# Fitting a minibinder to a phosphatase surface

A patch of oily side chains bordered by charges poses a double problem: a binder must cover the nonpolar surface without stranding nearby polar groups away from water. This site on a serine/threonine protein phosphatase from Actinomycetes is such a patch, and the binder is a helical protein of 70 residues.

Target sequence, possibly a single domain of the enzyme: MSIPSRADRPAPEDVFDHLRREDGEHVGYIEMTADGRFIPYDRLWVRRGGAMELDEAEAALDEVGLRFLAEDWLLQEADESAGEATWTRVRIREVHRDRVVVARAMEDLSANVAKAVDLVGGIELPLPTTRLRPAR

Starting binder sequence: SRLARELLEFFRREFPEEFAEMDEEDLEIVRRQIAFNVEAGVLREPDESAAEYFESMLRFLRARREARRR

Computed backbone of the complex, before any changes:
């Protein structure tokens, strides 16, 4: 099976890349609906609005841009014995169509871990994901 | 890929006037979408189904052009 992830992404044939006009950067995806309207998704496949006119969808994605690369995020760590999920501060290192690679921020690491690192080894997450949320 | 190149040539033959209207940004979108949909198994061969898919892409590109004229 070579089909990408089946999570909450729209069907591939209805979705088109949006390249930001000013620099050609791939800032998101636009789904064309059957009734001729458009739904914007950012590079993390987060829906950025309802069905709208194309220029509105493009503007929404241009506004989001790629600022997620410069932001801190919280990663939900795997099932711990605590009652609540543990959220670890991370940065996004790579974004692909079907996955994202994150790495722990230096400030969330103990001094011993920071000294040992090469903070190598990203954590891959399929997209879309509920395991990432903005640190704010 | 080889199939992506074959599909691009097929679309150029089937839709010559539409290709003539494309600027470089349009062509980049077309190349990316063909490559992605070949990898996803949506586009498999140059046939009527592929042509119908390309007509959807052309509608999207026309909508982009219209929006930019404002």
């Amino acid at each position: 099976m070579s089909i990408p992830s089946r999570a909450d992404r729209p069907a591939p044939e209805d979705v088109f890349d949006h390249l930001r006009r000013e620099d050609g950067e791939h800032v998101g995806y636009i789904e064309m609906t059957a009734d001729g309207r458009f739904i914007p998704y950012d590079r993390l496949w987060v829906r950025r609005g309802g069905a709208m006119e194309l220029d509105e969808a493009e503007a929404a994605l241009d506004e989001v841009g790629l600022r997620f690369l410069a932001e801190d995020w919280l990663l939900q760590e795997a099932d711990e014995s605590a009652g609540e999920a543990t959220w670890t501060r991370v940065r996004i290192r790579e974004v692909h169509r079907d996955r994202v690679v994150v790495a722990r921020a230096m400030e969330d690491l103990s001094a011993n871990v920071a000294k040992a690192v090469d903070l190598v080894g990203g954590i891959e997450l399929p997209l879309p994901t509920t395991r990432l949320r903005p640190a704010r | 890929s080889r199939l992506a190149r074959e599909l691009l040539e097929f679309f150029r033959r089937e839709f010559p006037e539409e290709f003539a209207e494309m600027d470089e940004e349009d062509l980049e979108i077309v190349r990316r979408q063909i490559a992605f949909n070949v990898e996803a198994g949506v586009l498999r061969e140059p046939d009527e189904s592929a042509a119908e898919y390309f007509e959807s892409m052309l509608r999207f590109l026309r909508a982009r052009r219209e929006a930019r004229r404002r």

All structures here are predicted, and each effect is computed from the modelled interface rather than measured. Every variant is made from, and compared with, the incumbent, meaning the best design so far.

## Helix 3 and the target's loops

What follows when the binder takes F36R and A40G together?

Prediction: The pair is computed to be highly unfavorable. In helix 3, binder Phe36 rests against target Pro12 and Arg97, while binder Ala40 has no lasting partner. The variant cannot be placed reliably on the target, so its contacts are unknown. Arginine may be repelled by Arg97, and glycine may loosen the helix, but the two effects cannot be separated.

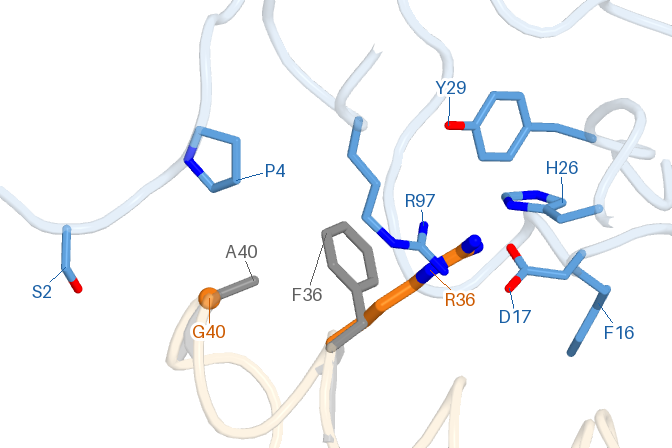
F36R and A40G on the incumbent's pose near target Phe16, Asp17 and Arg97, with old side chains gray, new ones orange and target residues blue. In every panel, a dashed line is a polar contact in that particular model; some don't hold up in repeat predictions, and the text doesn't count them.

How does F36R fare alongside Q33W?

Prediction: The modelled interaction gets much weaker. Binder Gln33, a helical turn from Phe36, hydrogen-bonds to the backbone of target Val15 and Asp17 and leans on target Phe16. With both binder residues replaced, no dependable bound arrangement emerges. This variant shares F36R with the previous one, but neither isolates it.

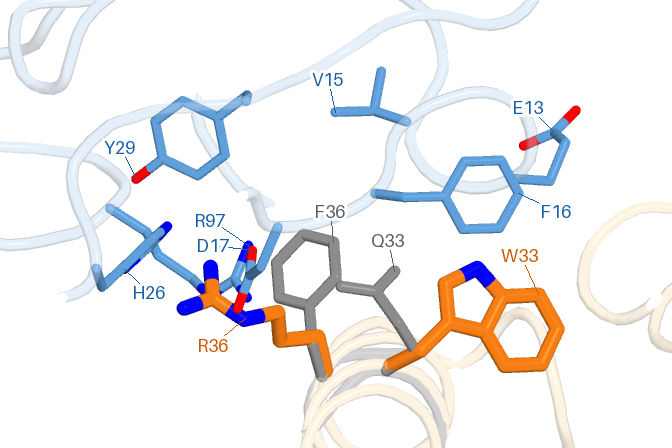
Q33W and F36R on the incumbent's pose, with target Val15, Phe16, Asp17 and Arg97.

## Helix 4 and the nonpolar patch

What does F60H do on its own?

Prediction: It is predicted to destabilize the complex severely. Binder Phe60 reaches from helix 4 into a hydrophobic cluster of target Phe16, Ile30, Met32 and Phe38. Histidine keeps a ring, yet the variant finds no convincing position. A smaller, more polar ring probably covers this patch poorly and costs more to remove from water.

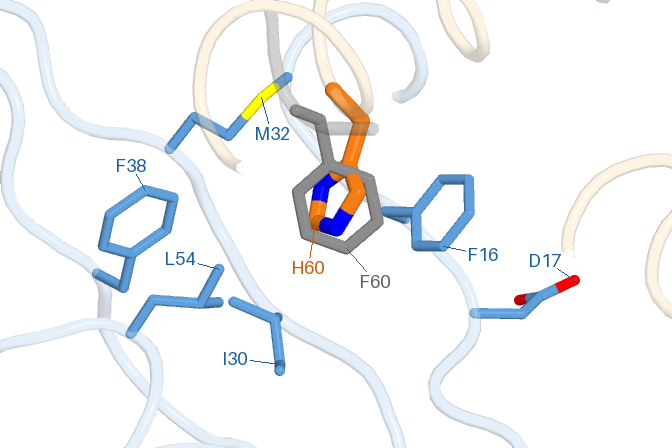
F60H among target Phe16, Ile30, Met32 and Phe38.

Suppose Q33N is combined with F60V?

Prediction: Together they are predicted to be very damaging, and the binding geometry becomes uncertain. Asparagine retains the amide of binder Gln33 but is one carbon shorter, so it may fall short of the target backbone. Valine is nonpolar but lacks the reach of the binder's Phe60 ring. Either shortening could be responsible.

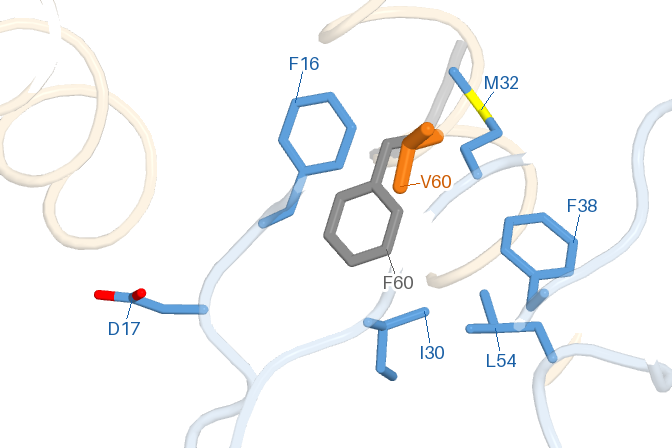
F60V overlaid on the incumbent's pose, facing target Phe16, Ile30, Met32 and Phe38.

What is the effect of F60N with R64Y?

Prediction: This variant is computed to be unfavorable. Binder Arg64 lies along target Leu54 and forms a salt bridge with target Glu58. Tyrosine cannot supply that charge, and asparagine offers a polar amide to the oily patch. No trustworthy placement results, so contacts cannot explain why the loss is milder than with F60H alone.

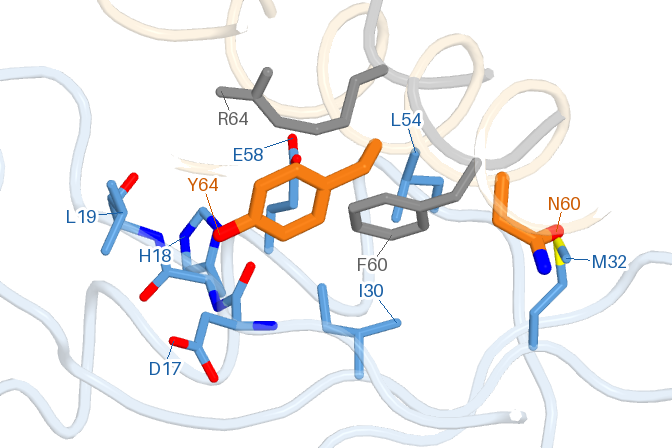
F60N and R64Y on the incumbent's pose near target Ile30, Met32, Leu54 and Glu58.

## The rim of the interface

How do F36Q and R68Q change the design?

Prediction: They are predicted to destabilize the complex greatly. Binder Arg68, on helix 4, touches target Arg21, bringing like charges together. Neutral glutamine might relieve that repulsion, but the binder also gives up its Phe36 ring and is left without a well-defined bound position. Any relief is apparently outweighed.

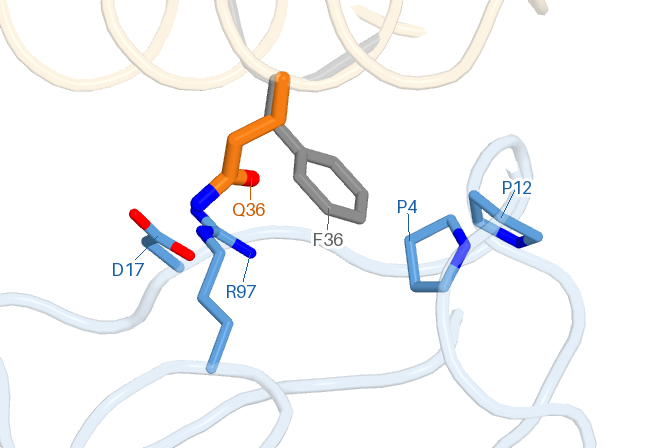
F36Q superimposed on the incumbent's pose beside target Pro12 and Arg97.

What comes of pairing E25D with R59Q?

Prediction: The modelled interaction gets weaker. Binder Glu25, in helix 3, only grazes target Leu19 and Arg21, and the shorter aspartate keeps no consistent contact. In helix 4, binder Gln59 sits against target Met32 as Arg59 did. These small contact changes do not clearly explain the loss.

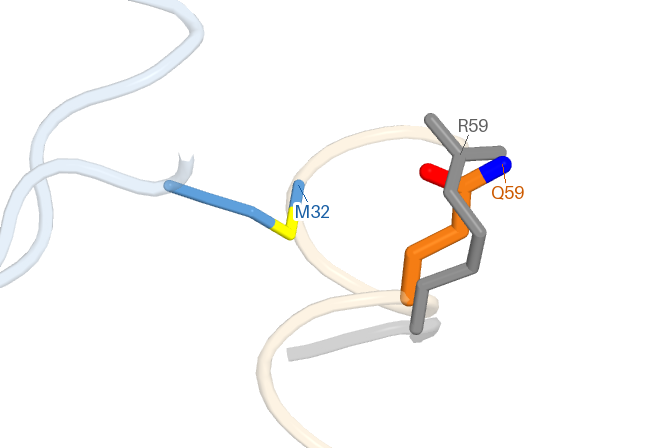
R59Q next to target Met32.

## Around the target's Phe16 strand

Where does Q33R alone leave the binder?

Prediction: The substitution is computed to be strongly unfavorable. Arginine might seem suited to the nearby acids, target Glu13, Asp14 and Asp17, but no reliable complex appears. Binder Gln33 makes its hydrogen bonds to the target's backbone, which suggests that length and bonding geometry matter more here than complementary charge.

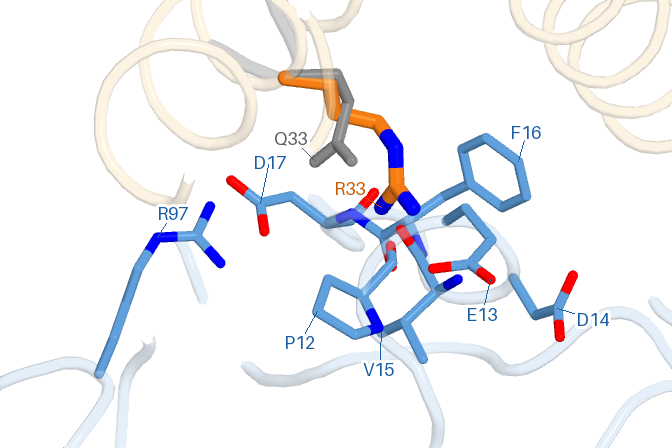
Q33R on the incumbent's pose alongside target Glu13, Val15, Phe16 and Asp17.

And what of Q33W by itself?

Prediction: Tryptophan is predicted to be highly damaging. It could in principle stack against target Phe16, but the variant has no settled placement. The bulky indole probably cannot fit where glutamine's slim amide meets the backbone. Q33W therefore needs no help from F36R to cause a large predicted loss.

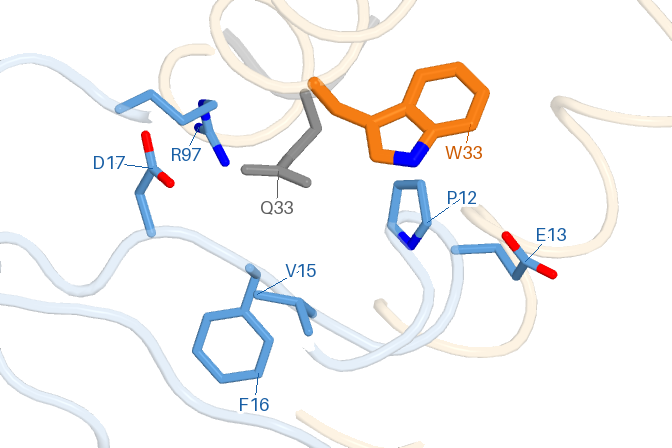
Q33W near target Val15, Phe16 and Asp17.

How does the complex respond to S56Q plus F60I?

Prediction: The pair is predicted to destabilize it. Binder Ser56, a turn before Phe60 in helix 4, just brushes target Phe16 and Met32. The new side chains cannot be located with confidence. Isoleucine preserves hydrophobicity, so the missing flat ring may matter, although crowding by glutamine is also possible.

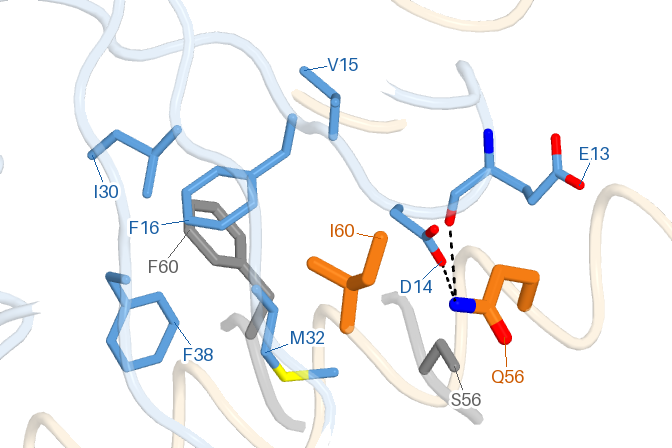
F60I and S56Q with target Phe16, Ile30, Met32 and Phe38.

## The flanks near target Pro12 and Glu58

What happens with F36E?

Prediction: The modelled interaction gets far weaker. Glutamate could conceivably pair with target Arg97, yet no credible binding mode is found. Binder Phe36 likely contributes by laying a broad nonpolar face against target Pro12 and Arg97, something a carboxylate cannot do.

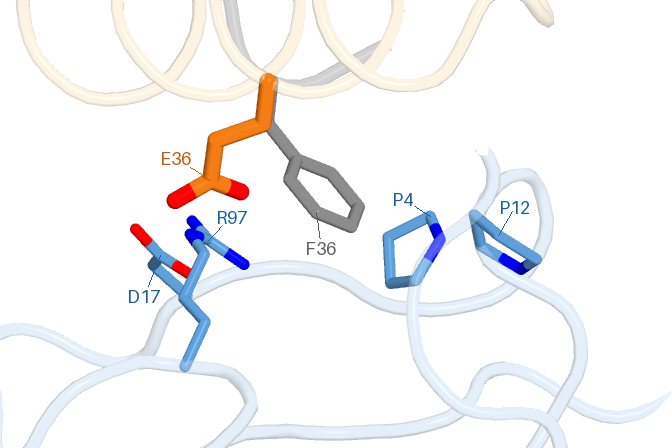
F36E placed on the incumbent's pose near target Pro12 and Arg97.

How do R64P and R68K perform together?

Prediction: The combination is computed to be very unfavorable, with no secure placement. Proline cannot reproduce binder Arg64's salt bridge to target Glu58 and may distort helix 4. Lysine keeps the positive charge that faced target Arg21. Proline is the likelier culprit on chemical grounds, though it is not tested alone.

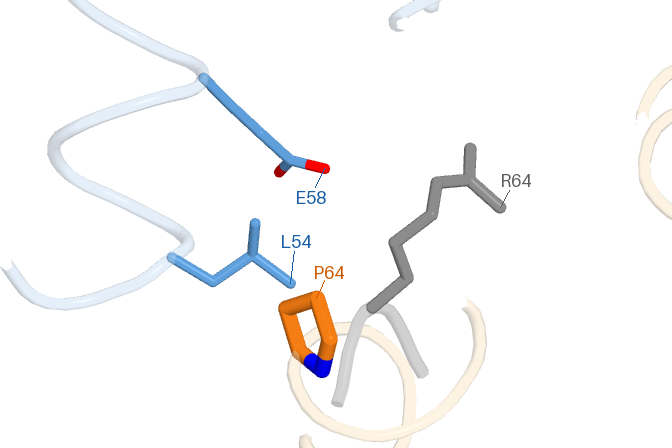
R64P on the incumbent's pose opposite target Leu54 and Glu58.

What does F36P bring?

Prediction: It is predicted to be severely damaging, and the bound arrangement is unresolved. Although nonpolar, proline is probably too compact to cover target Pro12 and Arg97 as binder Phe36 does. It also lacks a backbone amide hydrogen and may kink helix 3.

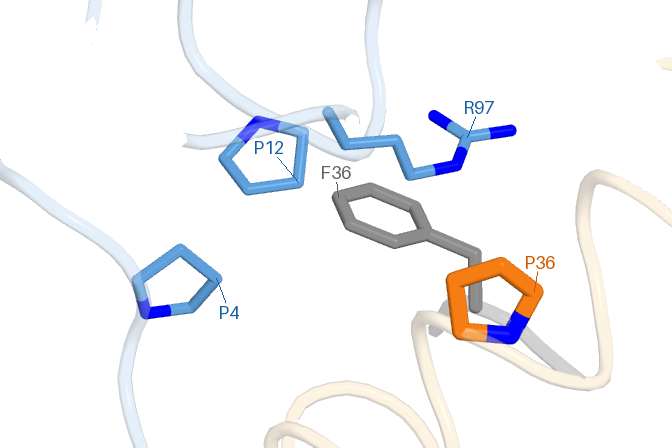
F36P overlaid on the incumbent's pose with target Pro4, Pro12 and Arg97.

What if the binder carries both A40W and R68W?

Prediction: These substitutions are predicted to destabilize the complex. Binder Ala40 has no regular target contact to lose, and replacing binder Arg68 removes a like charge beside target Arg21. Even so, the variant's position is uncertain. The large rings may be hard to accommodate, but no contacts establish that.

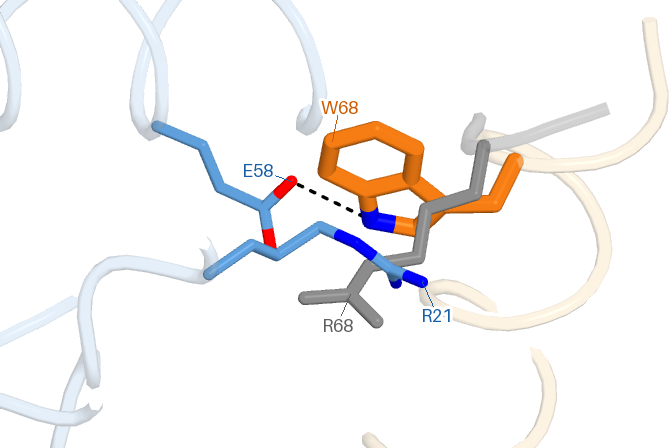
R68W near target Arg21 and Glu58.

## Where helices 3 and 4 meet the target

How does M57A affect the design?

Prediction: The modelled interaction gets much stronger, and this variant becomes the incumbent. Binder Met57, in helix 4, touches target Phe16, and alanine still does. Binder Ile29 now also meets Phe16, suggesting that the smaller side chain lets the helices settle differently around that ring.

Elsewhere in helix 3, binder Arg32 gives up its hydrogen bond and packing with target His26 and lies against target Asp17. Binder Gln33 loses its backbone hydrogen bond to Asp17 and gains one to target Glu13. The benefit plausibly comes from this wider adjustment.

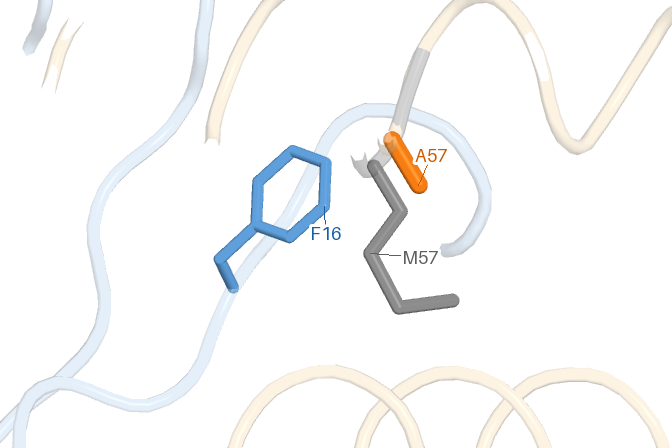
M57A beside target Phe16.

With M57A carried forward, what do I29K and F60S do?

Prediction: They are computed to be highly unfavorable. In the incumbent, binder Ile29 contacts target Phe16, and binder Phe60 reaches target Leu54 as well as its earlier partners. The variant yields no dependable geometry. A charged lysine and a small, polar serine probably strip away nonpolar cover, though their shares of the loss are unknown.

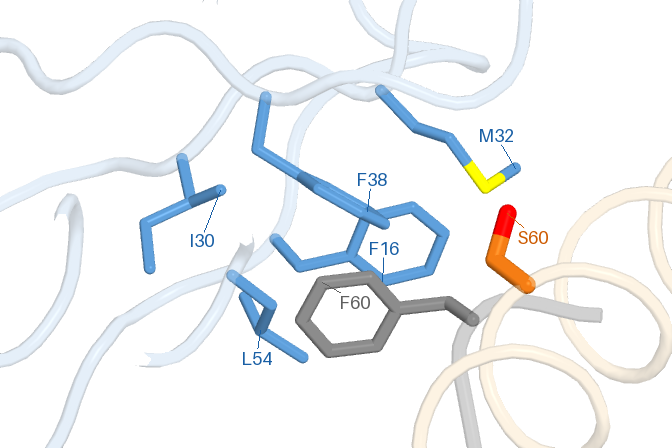
F60S on the incumbent's pose amid target Phe16, Ile30, Met32, Phe38 and Leu54.

On the same incumbent, what do E25P and F60Y do?

Prediction: The pair is predicted to be advantageous, and both substitutions are kept. Binder Tyr60 retains phenylalanine's contacts with target Phe16, Ile30, Met32, Phe38 and Leu54, consistent with a preference for a six-membered aromatic ring. Binder Glu25 forms a salt bridge with target Arg21 in the incumbent, whereas Pro25 has no steady partner. Proline may be acceptable because it lies early in helix 3.

Meanwhile, binder Arg32 no longer sits close to the like charge of target Arg97, and binder Val42 regains the contact with target Pro12 seen at the start. Neither substitution can be credited alone.

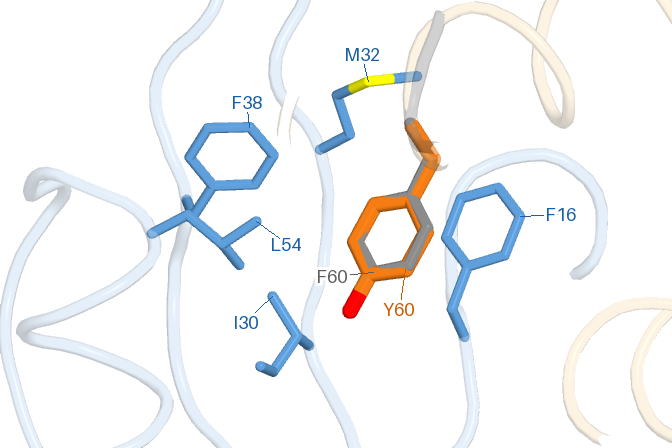
F60Y among target Phe16, Ile30, Met32, Phe38 and Leu54.

## The whole interface

The best design combines E25P, M57A and F60Y, and its modelled interaction is far stronger than that of the starting binder.

Final binder sequence: SRLARELLEFFRREFPEEFAEMDEPDLEIVRRQIAFNVEAGVLREPDESAAEYFESALRYLRARREARRR

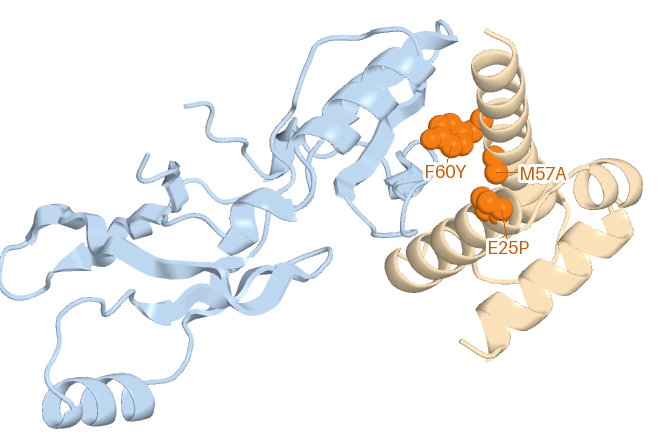
The final complex, with the target pale blue, the binder pale orange and the side chains from E25P, M57A and F60Y as orange spheres.

The predictions favor phenylalanine or tyrosine at binder position 60 to cover the target's hydrophobic patch, and phenylalanine at 36 against target Pro12 and Arg97. They favor glutamine at binder position 33, which in the confidently modelled final complex joins binder Asn37 in hydrogen-bonding to the target backbone. At binder position 57, small alanine is preferred to methionine, with binder Ile29 helping to cover target Phe16. Binder Arg64 keeps its salt bridge to target Glu58, although the case for retaining Ile29 and Arg64 rests on paired substitutions.

The computed results argue against small or strongly polar replacements at binder position 60, a charge or proline at 36, and arginine or tryptophan at 33. In these models, a nearby opposite charge does not make up for lost aromatic packing or backbone hydrogen bonds.